# Side-chain replacements in a minibinder against a MerR family regulator

The target is a MerR family transcriptional regulator from Actinomycetes.

Target sequence: MTAPGTRDGDPAGGRVERMDDPDFPVLTMSQAAALLGVQAAFLRSLDTAGVLQPHRSPGGHRRYSRHQLTLAARLRGLLDEGHTLASAEVILGLQDELADARADSERLQATVDRLRDRGTRE

Starting binder sequence: LRRAYRRLRRLLLRAFARTDDDDDARIIYDLIEFGRELYRMMQRGRGVSRRTWRHFERFVREFLRSR

The two are predicted to dock like this:
């Protein structure tokens, strides 16, 4: 929780809200490619395949959001391991489902532990 | 990796505080939040490699140097 708040002389309330939107498209294709260490053609191929479709600026240029950079980074990693794009998408989905299931199990276990602890205190 | 992340985050926060360009501020904010998400994913083994981290770190340092 270290994001800066209001700036002097700037109606920053609206901008901070936009900055917190992980789907807000900030980076150009060349910036995204450099940041991730991939070729711009890789990002274009994800768009063409329908796997990752960036927003278009008013000039028609691709703009990538924070969420889209995360997705591209995960896909790049799986492709480097030798997976096809189709398999990488399935793996990402399964990884997310597993993570969600583990988080739910941890929350349920914590609830059970609290109930048992409450019972022994009494 | 935790030390590298903390160093890079501190560098980005300083840059964010001193920037007076709205477009740069937006990019820097996204770099801060993406770095946090990337670090979290690497800790949880969600398909992000240390190679990707090194490219991100290099990009941030070069971006800030040009500003």
């Amino acid at each position: 929780m270290t994001a800066p708040g209001t700036r002097d002389g700037d109606p920053a309330g609206g901008r901070v809200e936009r900055m917190d939107d992980p789907d807000f498209p900030v980076l150009t294709m060349s910036q995204a490619a450099a940041l991730l260490g991939v070729q711009a053609a890789f990002l274009r191929s994800l768009d063409t395949a329908g796997v990752l479709q960036p927003h278009r600026s008013p000039g028609g240029h691709r703009r990538y959001s924070r969420h889209q950079l995360t997705l591209a980074a995960r896909l790049r990693g799986l492709l480097d391991e030798g997976h096809t794009l189709a398999s990488a998408e399935v793996i990402l989905g399964l990884q997310d489902e597993l993570a969600d299931a583990r988080a739910d199990s941890e929350r349920l276990q914590a609830t059970v532990d609290r109930l048992r602890d409450r019972g022994t205190r009494e | 990796l935790r030390r590298a992340y903390r160093r890079l985050r501190r560098l980005l926060l300083r840059a964010f505080a001193r920037t007076d360009d709205d477009d740069d501020a937006r990019i820097i904010y996204d770099l801060i939040e993406f770095g946090r998400e990337l670090y979290r994913m690497m800790q949880r083994g969600r398909g992000v490699s240390r190679r990707t981290w090194r490219h991100f770190e290099r990009f941030v340092r070069e971006f800030l140097r040009s500003r």

All structures and binding effects described here are computed predictions, not experimental measurements.

Design 1. The I27Y/F34I variant is predicted to be a much stronger binder than the starting design. Both replacements lie in the binder's helix 2. Y27 keeps contact with target L27 but gives up V26, while the smaller I34 stays against target R66 and L69 and leaves L35 and L36. Binder L38 now reaches target L36, and binder R46 meets target Q95. The helix may seat better, though neither replacement can be credited alone. Both carry forward in the reference, meaning the best design so far.

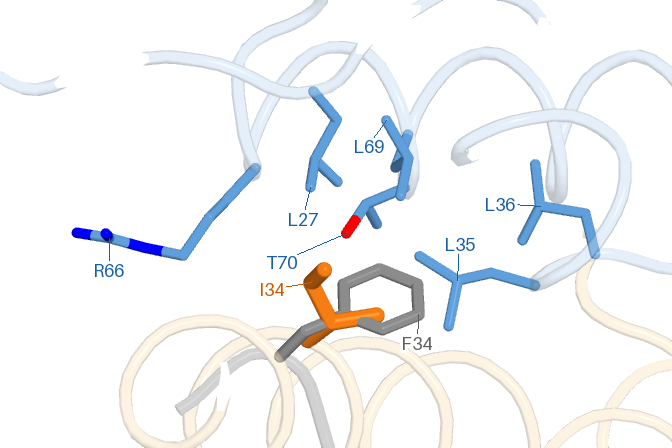
F34I near target L35, L36, R66 and L69, with the old side chain gray, the new one orange and target residues blue. Throughout, dashed lines are the polar contacts of just the one model drawn; the text counts only contacts that most of the models share.

Design 2. Looking at D23E/H55T, the predicted binding verdict is unfavorable. Binder position 23 has no lasting target contact with either acid. In helix 3, H55 hydrogen-bonds to the backbone of target A34 and G37 and rests against L36 and G37, whereas threonine only grazes this stretch. Its shorter reach is the likelier cause.

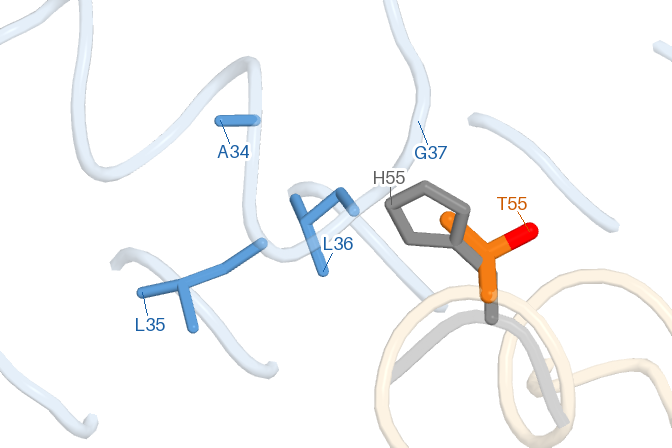
H55T beside target A34, L35, L36 and G37.

Design 3. The modelled consequence of T52S/F59I is greatly weakened binding. In helix 3, S52 loses threonine's faint contact with target L36 and A73, and I59 keeps target L35 but not A34. Binder L38, M41 and R46 also lose their packing against target L36, R74 and Q95, respectively, suggesting a disturbance that spreads beyond the replaced residues.

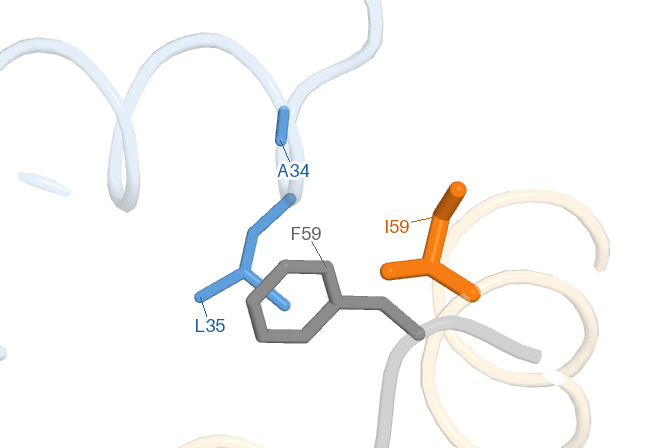
F59I with target A34 and L35.

Design 4. The F59I variant is expected to bind more tightly than the reference. Isoleucine only brushes target A34 and L35, where phenylalanine packed, while binder R26 gains contact with target V26. These contacts do not readily explain the improvement. The result does implicate T52S, at least alongside I59, in the previous loss. F59I joins the reference.

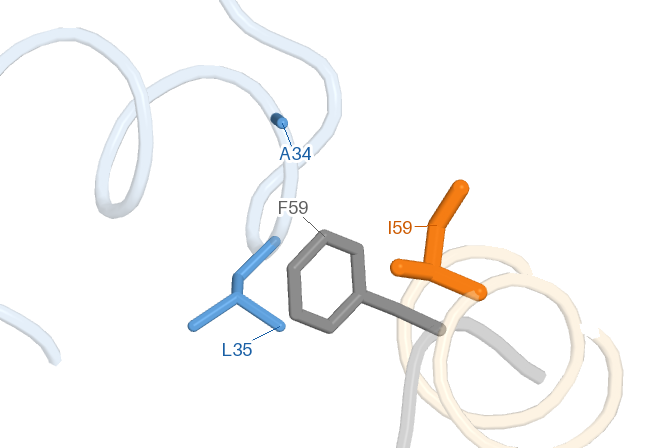
F59I next to target A34 and L35.

Design 5. The F16L/F56L variant is predicted to be a much weaker binder than the reference. F16 in helix 1 normally lies against target M19, and F56 in helix 3 against target L35. With both leucines, the binder has no reliable placement. Leucine is still hydrophobic, so the size or flat shape of one or both rings probably matters.

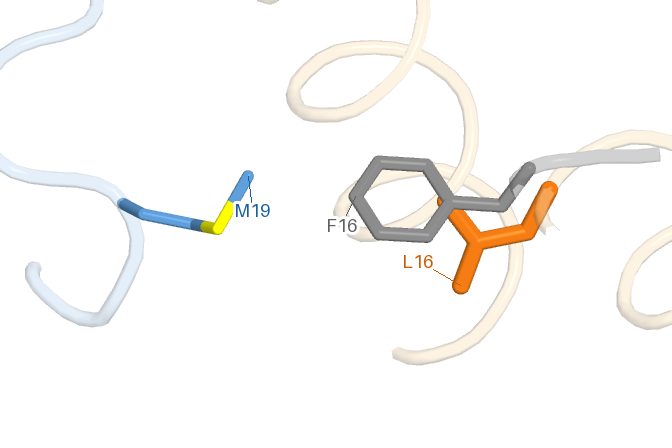
F16L beside target M19.

Design 6. For F16L/E37D, the computed verdict on binding is unfavorable. L16 no longer holds target M19, while position 37 in helix 2 skims target T70 with either acid. Binder R26 and Y27 also lose their packing against target V26 and L27. Removing the ring is the more plausible cause, although it is not tested alone.

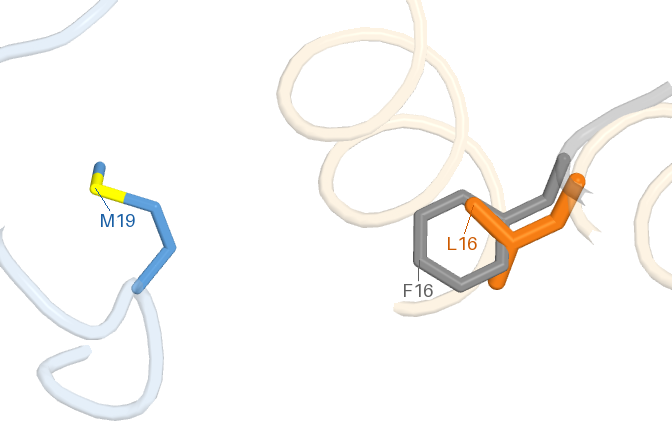
F16L with target M19.

Design 7. The predicted consequence of V60I is weakened binding. V60 in helix 3 has no persistent target contact, and the larger isoleucine just reaches target L35. So marginal a contact does not explain the loss, but added hydrophobic bulk is evidently no automatic gain.

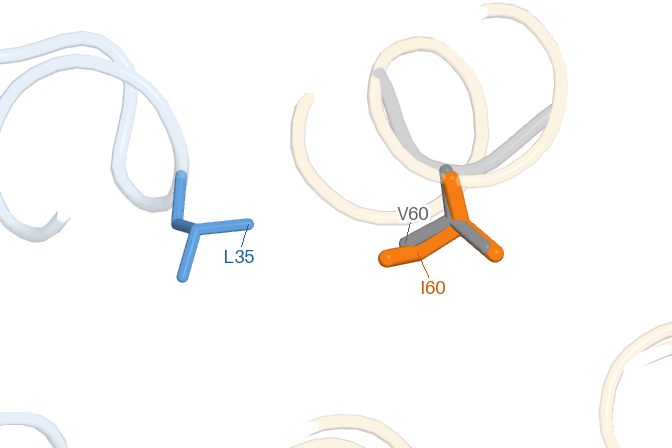
V60I near target L35.

Design 8. The Y29R variant is expected to bind far less tightly than the reference. Y29 in helix 2 sits against target M19, and with arginine no dependable complex emerges. Methionine pairs well with aromatic faces, and a flexible, charged side chain is probably a poor substitute, even with the target's acidic D20 nearby.

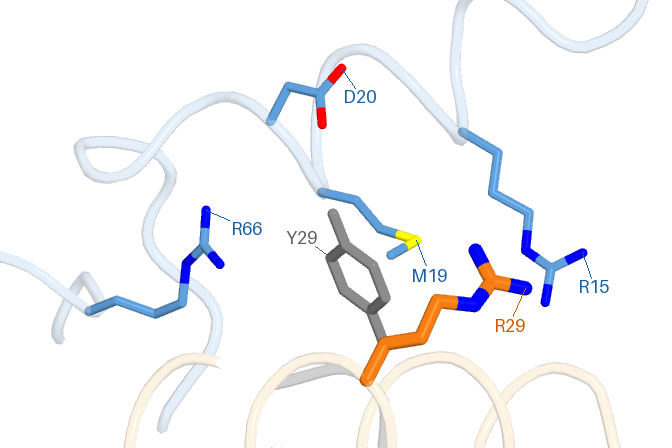
Y29R among target R15, M19, D20 and R66.

Design 9. The Y27V/L38M variant is modelled as a much weaker binder than the reference. In helix 2, Y27 normally contacts target L27, and L38 contacts target L36. The variant cannot be placed with confidence. Valine may be too short, or methionine too flexible, to preserve that packing, but the two effects cannot be separated.

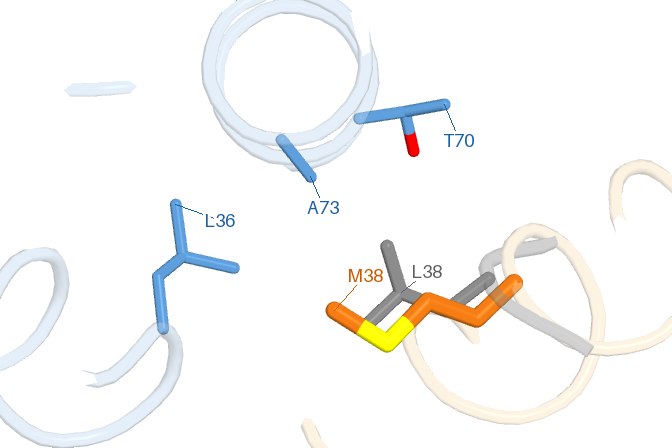
L38M, laid onto the reference pose, with target L36, T70 and A73.

Design 10. Looking at D22E/R46L, the predicted binding verdict is unfavorable. E22 in helix 2 adds only a glancing contact with target M1. In the binder's loop, L46 keeps the backbone hydrogen bond to target R74 and the packing against Q95, but loses arginine's salt bridge to D96. Nearby, binder V48 leaves target A73. The missing charge pair may contribute, though the paired replacements leave the cause open.

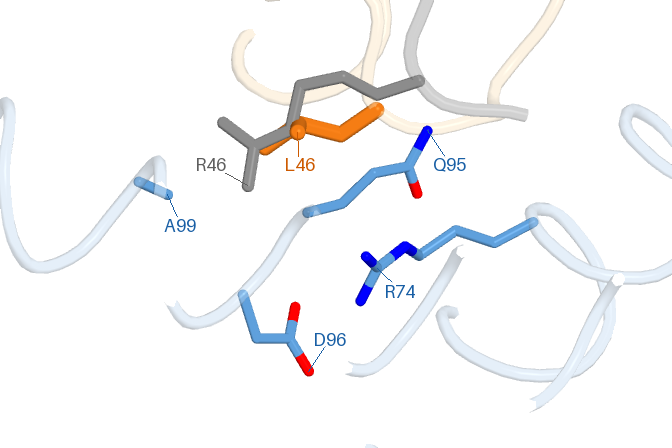
R46L with target R74, Q95, D96 and A99.

Design 11. The computed consequence of H55F/F63Y is weakened binding. Position 63 in helix 3 does not steadily engage the target with either ring. F55 still lies against target G37, but loses L36 and cannot hydrogen-bond to the backbone of A34 and G37. This suggests that histidine's ring nitrogens supply something aromatic bulk cannot.

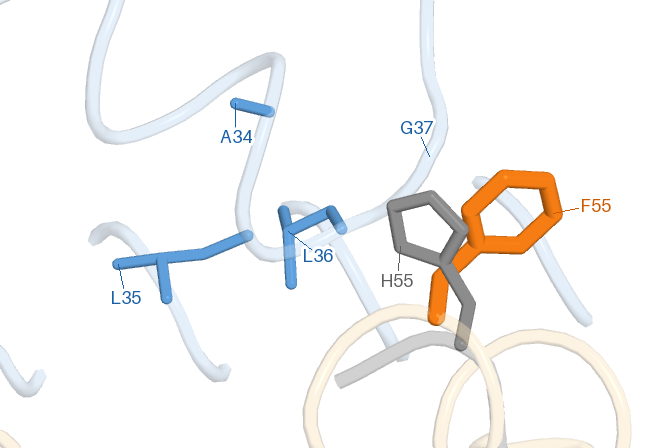
H55F beside target A34, L35, L36 and G37.

Design 12. The R26V/R46F variant is expected to bind about as well as the reference. In helix 2, valine loses the hydrogen bond to the backbone of target R18 and the contact with target V26, but keeps M19, gains R15 and removes a positive charge near R66. In the loop, F46 trades the salt bridge to target D96 for contact with L98 and removes a positive charge near R74. Binder Y27 also leaves target L27. Gains and losses may cancel, and neither replacement is kept.

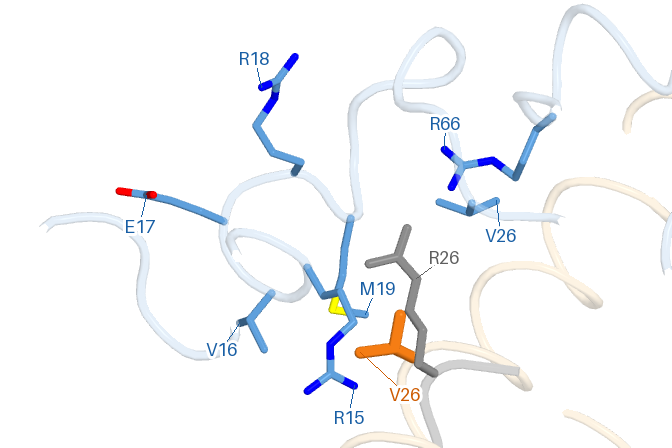
R26V among target R15, R18, M19, V26 and R66.

Design 13. The H55T variant is predicted to be a much weaker binder than the reference. It finds no trustworthy bound position, consistent with losing histidine's hydrogen bonds to target A34 and G37. The penalty exceeds that in design 2, but that design also had E23 and F59, so the surrounding sequence may set how much the replacement costs.

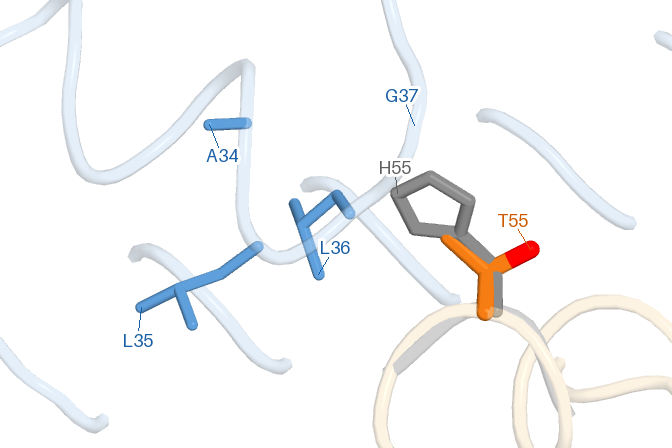
H55T, laid onto the reference pose, with target A34 through G37.

Design 14. For M41Q, the modelled binding verdict is strongly unfavorable. M41 in helix 2 rests against target R74, and the glutamine variant has no convincing docked arrangement. Arginine has a hydrocarbon stem beneath its charged tip, and methionine may cover it better than a polar amide of similar length can.

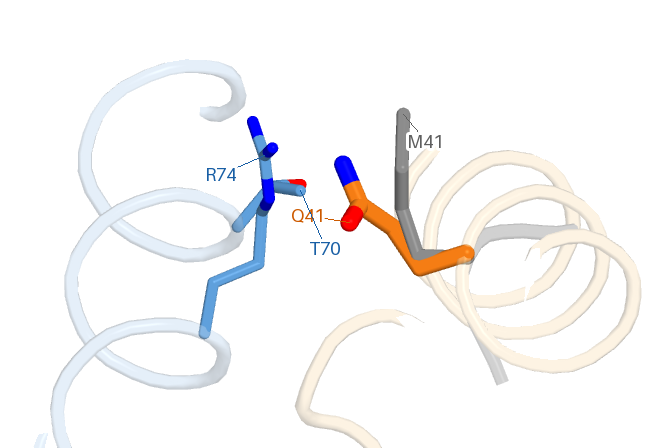
M41Q, laid onto the reference pose, with target T70 and R74.

Design 15. The predicted consequence of F56L is greatly weakened binding. Without the phenylalanine against target L35, the binder's placement becomes uncertain. This replacement alone is enough to reproduce the kind of loss seen in design 5. The ring may both cover target L35 and help position helix 3.

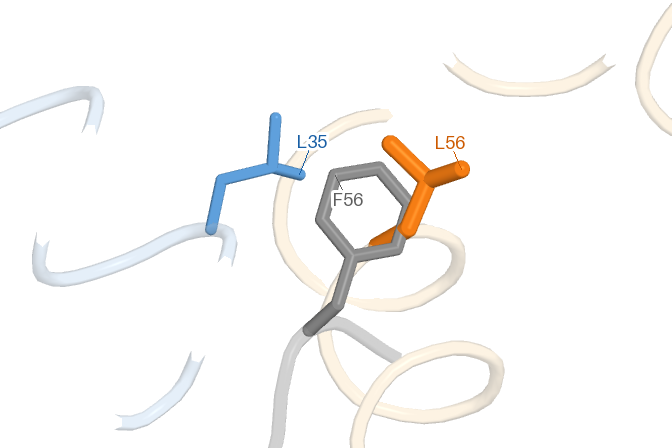
F56L beside target L35.

Design 16. The I34W variant is expected to bind far less tightly than the reference. Tryptophan keeps target L69, loses R66, gains L35 and L36, and hydrogen-bonds to T70. However, the binder shifts, and its R26 and Y27 come away from target V26 and L27. The bulky ring appears to gain local contacts at the expense of the overall fit.

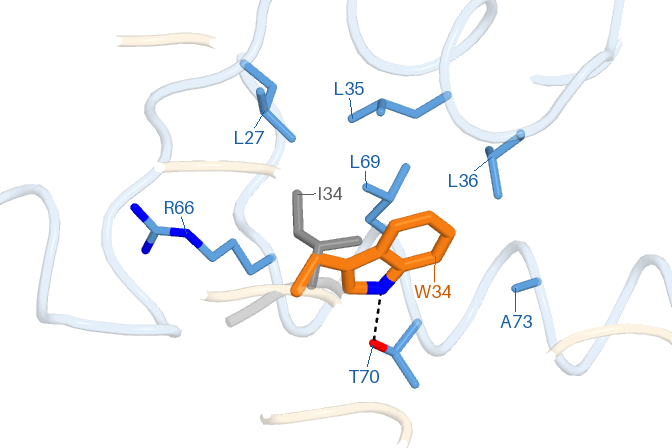
I34W among target L35, L36, R66, L69 and T70.

Design 17. The H55L variant is computed to be a much weaker binder than the reference. No well-defined complex results, and a leucine side chain cannot hydrogen-bond to target A34 or G37. Together with the threonine and phenylalanine variants, this suggests that binder position 55 needs both reach and polarity.

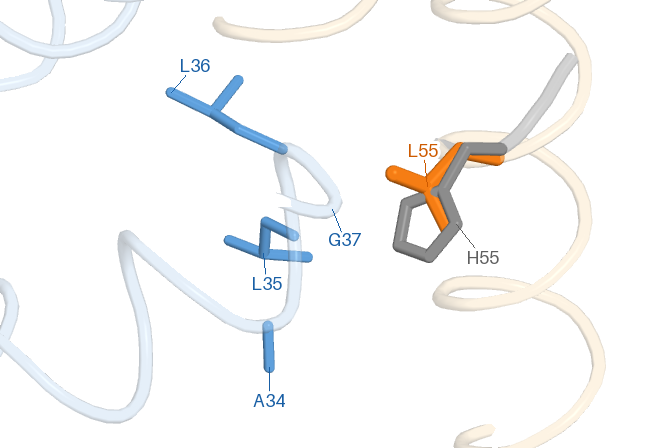
H55L, laid onto the reference pose, with target A34 through G37.

Design 18. Looking at D22E/D30S, the predicted binding verdict is strongly unfavorable. D30 in helix 2 lies against target R66 and forms a salt bridge with it, whereas serine merely grazes target V26. Binder E22 gains target V16, but binder V48 loses target A73 and R74. The broken salt bridge is the likeliest cause, although D22E, also present in design 10, may contribute.

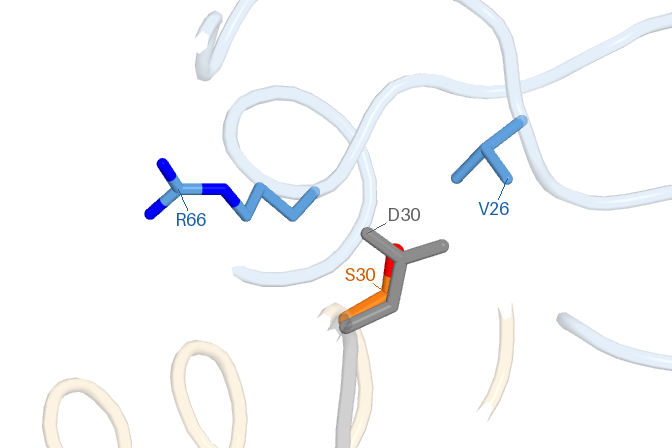
D30S with target V26 and R66.

The best design overall is design 4, which carries I27Y/F34I/F59I. It is predicted to bind much more strongly than the starting design, with a confidently modelled interface.

Final binder sequence: LRRAYRRLRRLLLRAFARTDDDDDARYIYDLIEIGRELYRMMQRGRGVSRRTWRHFERIVREFLRSR

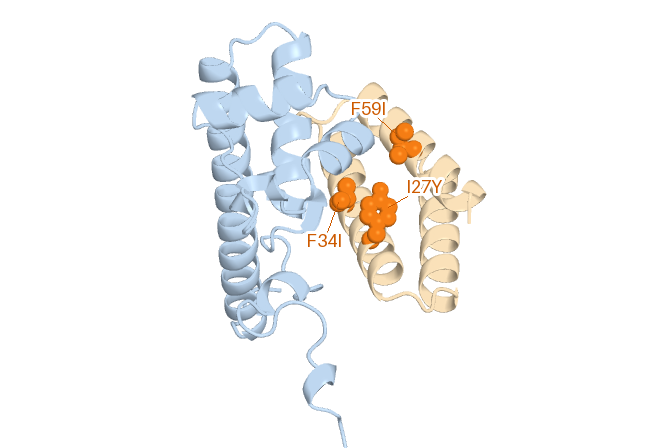
The final complex, with the target pale blue, the binder pale orange and the I27Y/F34I/F59I side chains as orange spheres.

The predictions favor a binder that covers the target's hydrophobic residues with side chains of the appropriate size. That means aromatic F16 and Y29 against target M19, F56 against target L35, and a compact I34 against target R66 and L69. Binder Y27 and L38 cover target L27 and L36, although the evidence for them, as for F16, comes only from paired replacements. Nonpolar M41 suits target R74, and isoleucine is preferred to phenylalanine at binder position 59.

Among polar contacts, the predictions favor H55 bonding to the backbone of target A34 and G37, and probably an acidic D30 facing target R66. Binder positions 26 and 46 are more tolerant, accepting valine and phenylalanine together. The models argue against tryptophan at binder position 34, extra bulk at 60, leucine at 56, arginine at 29, glutamine at 41, a short or nonpolar side chain at 55, and probably serine at 52.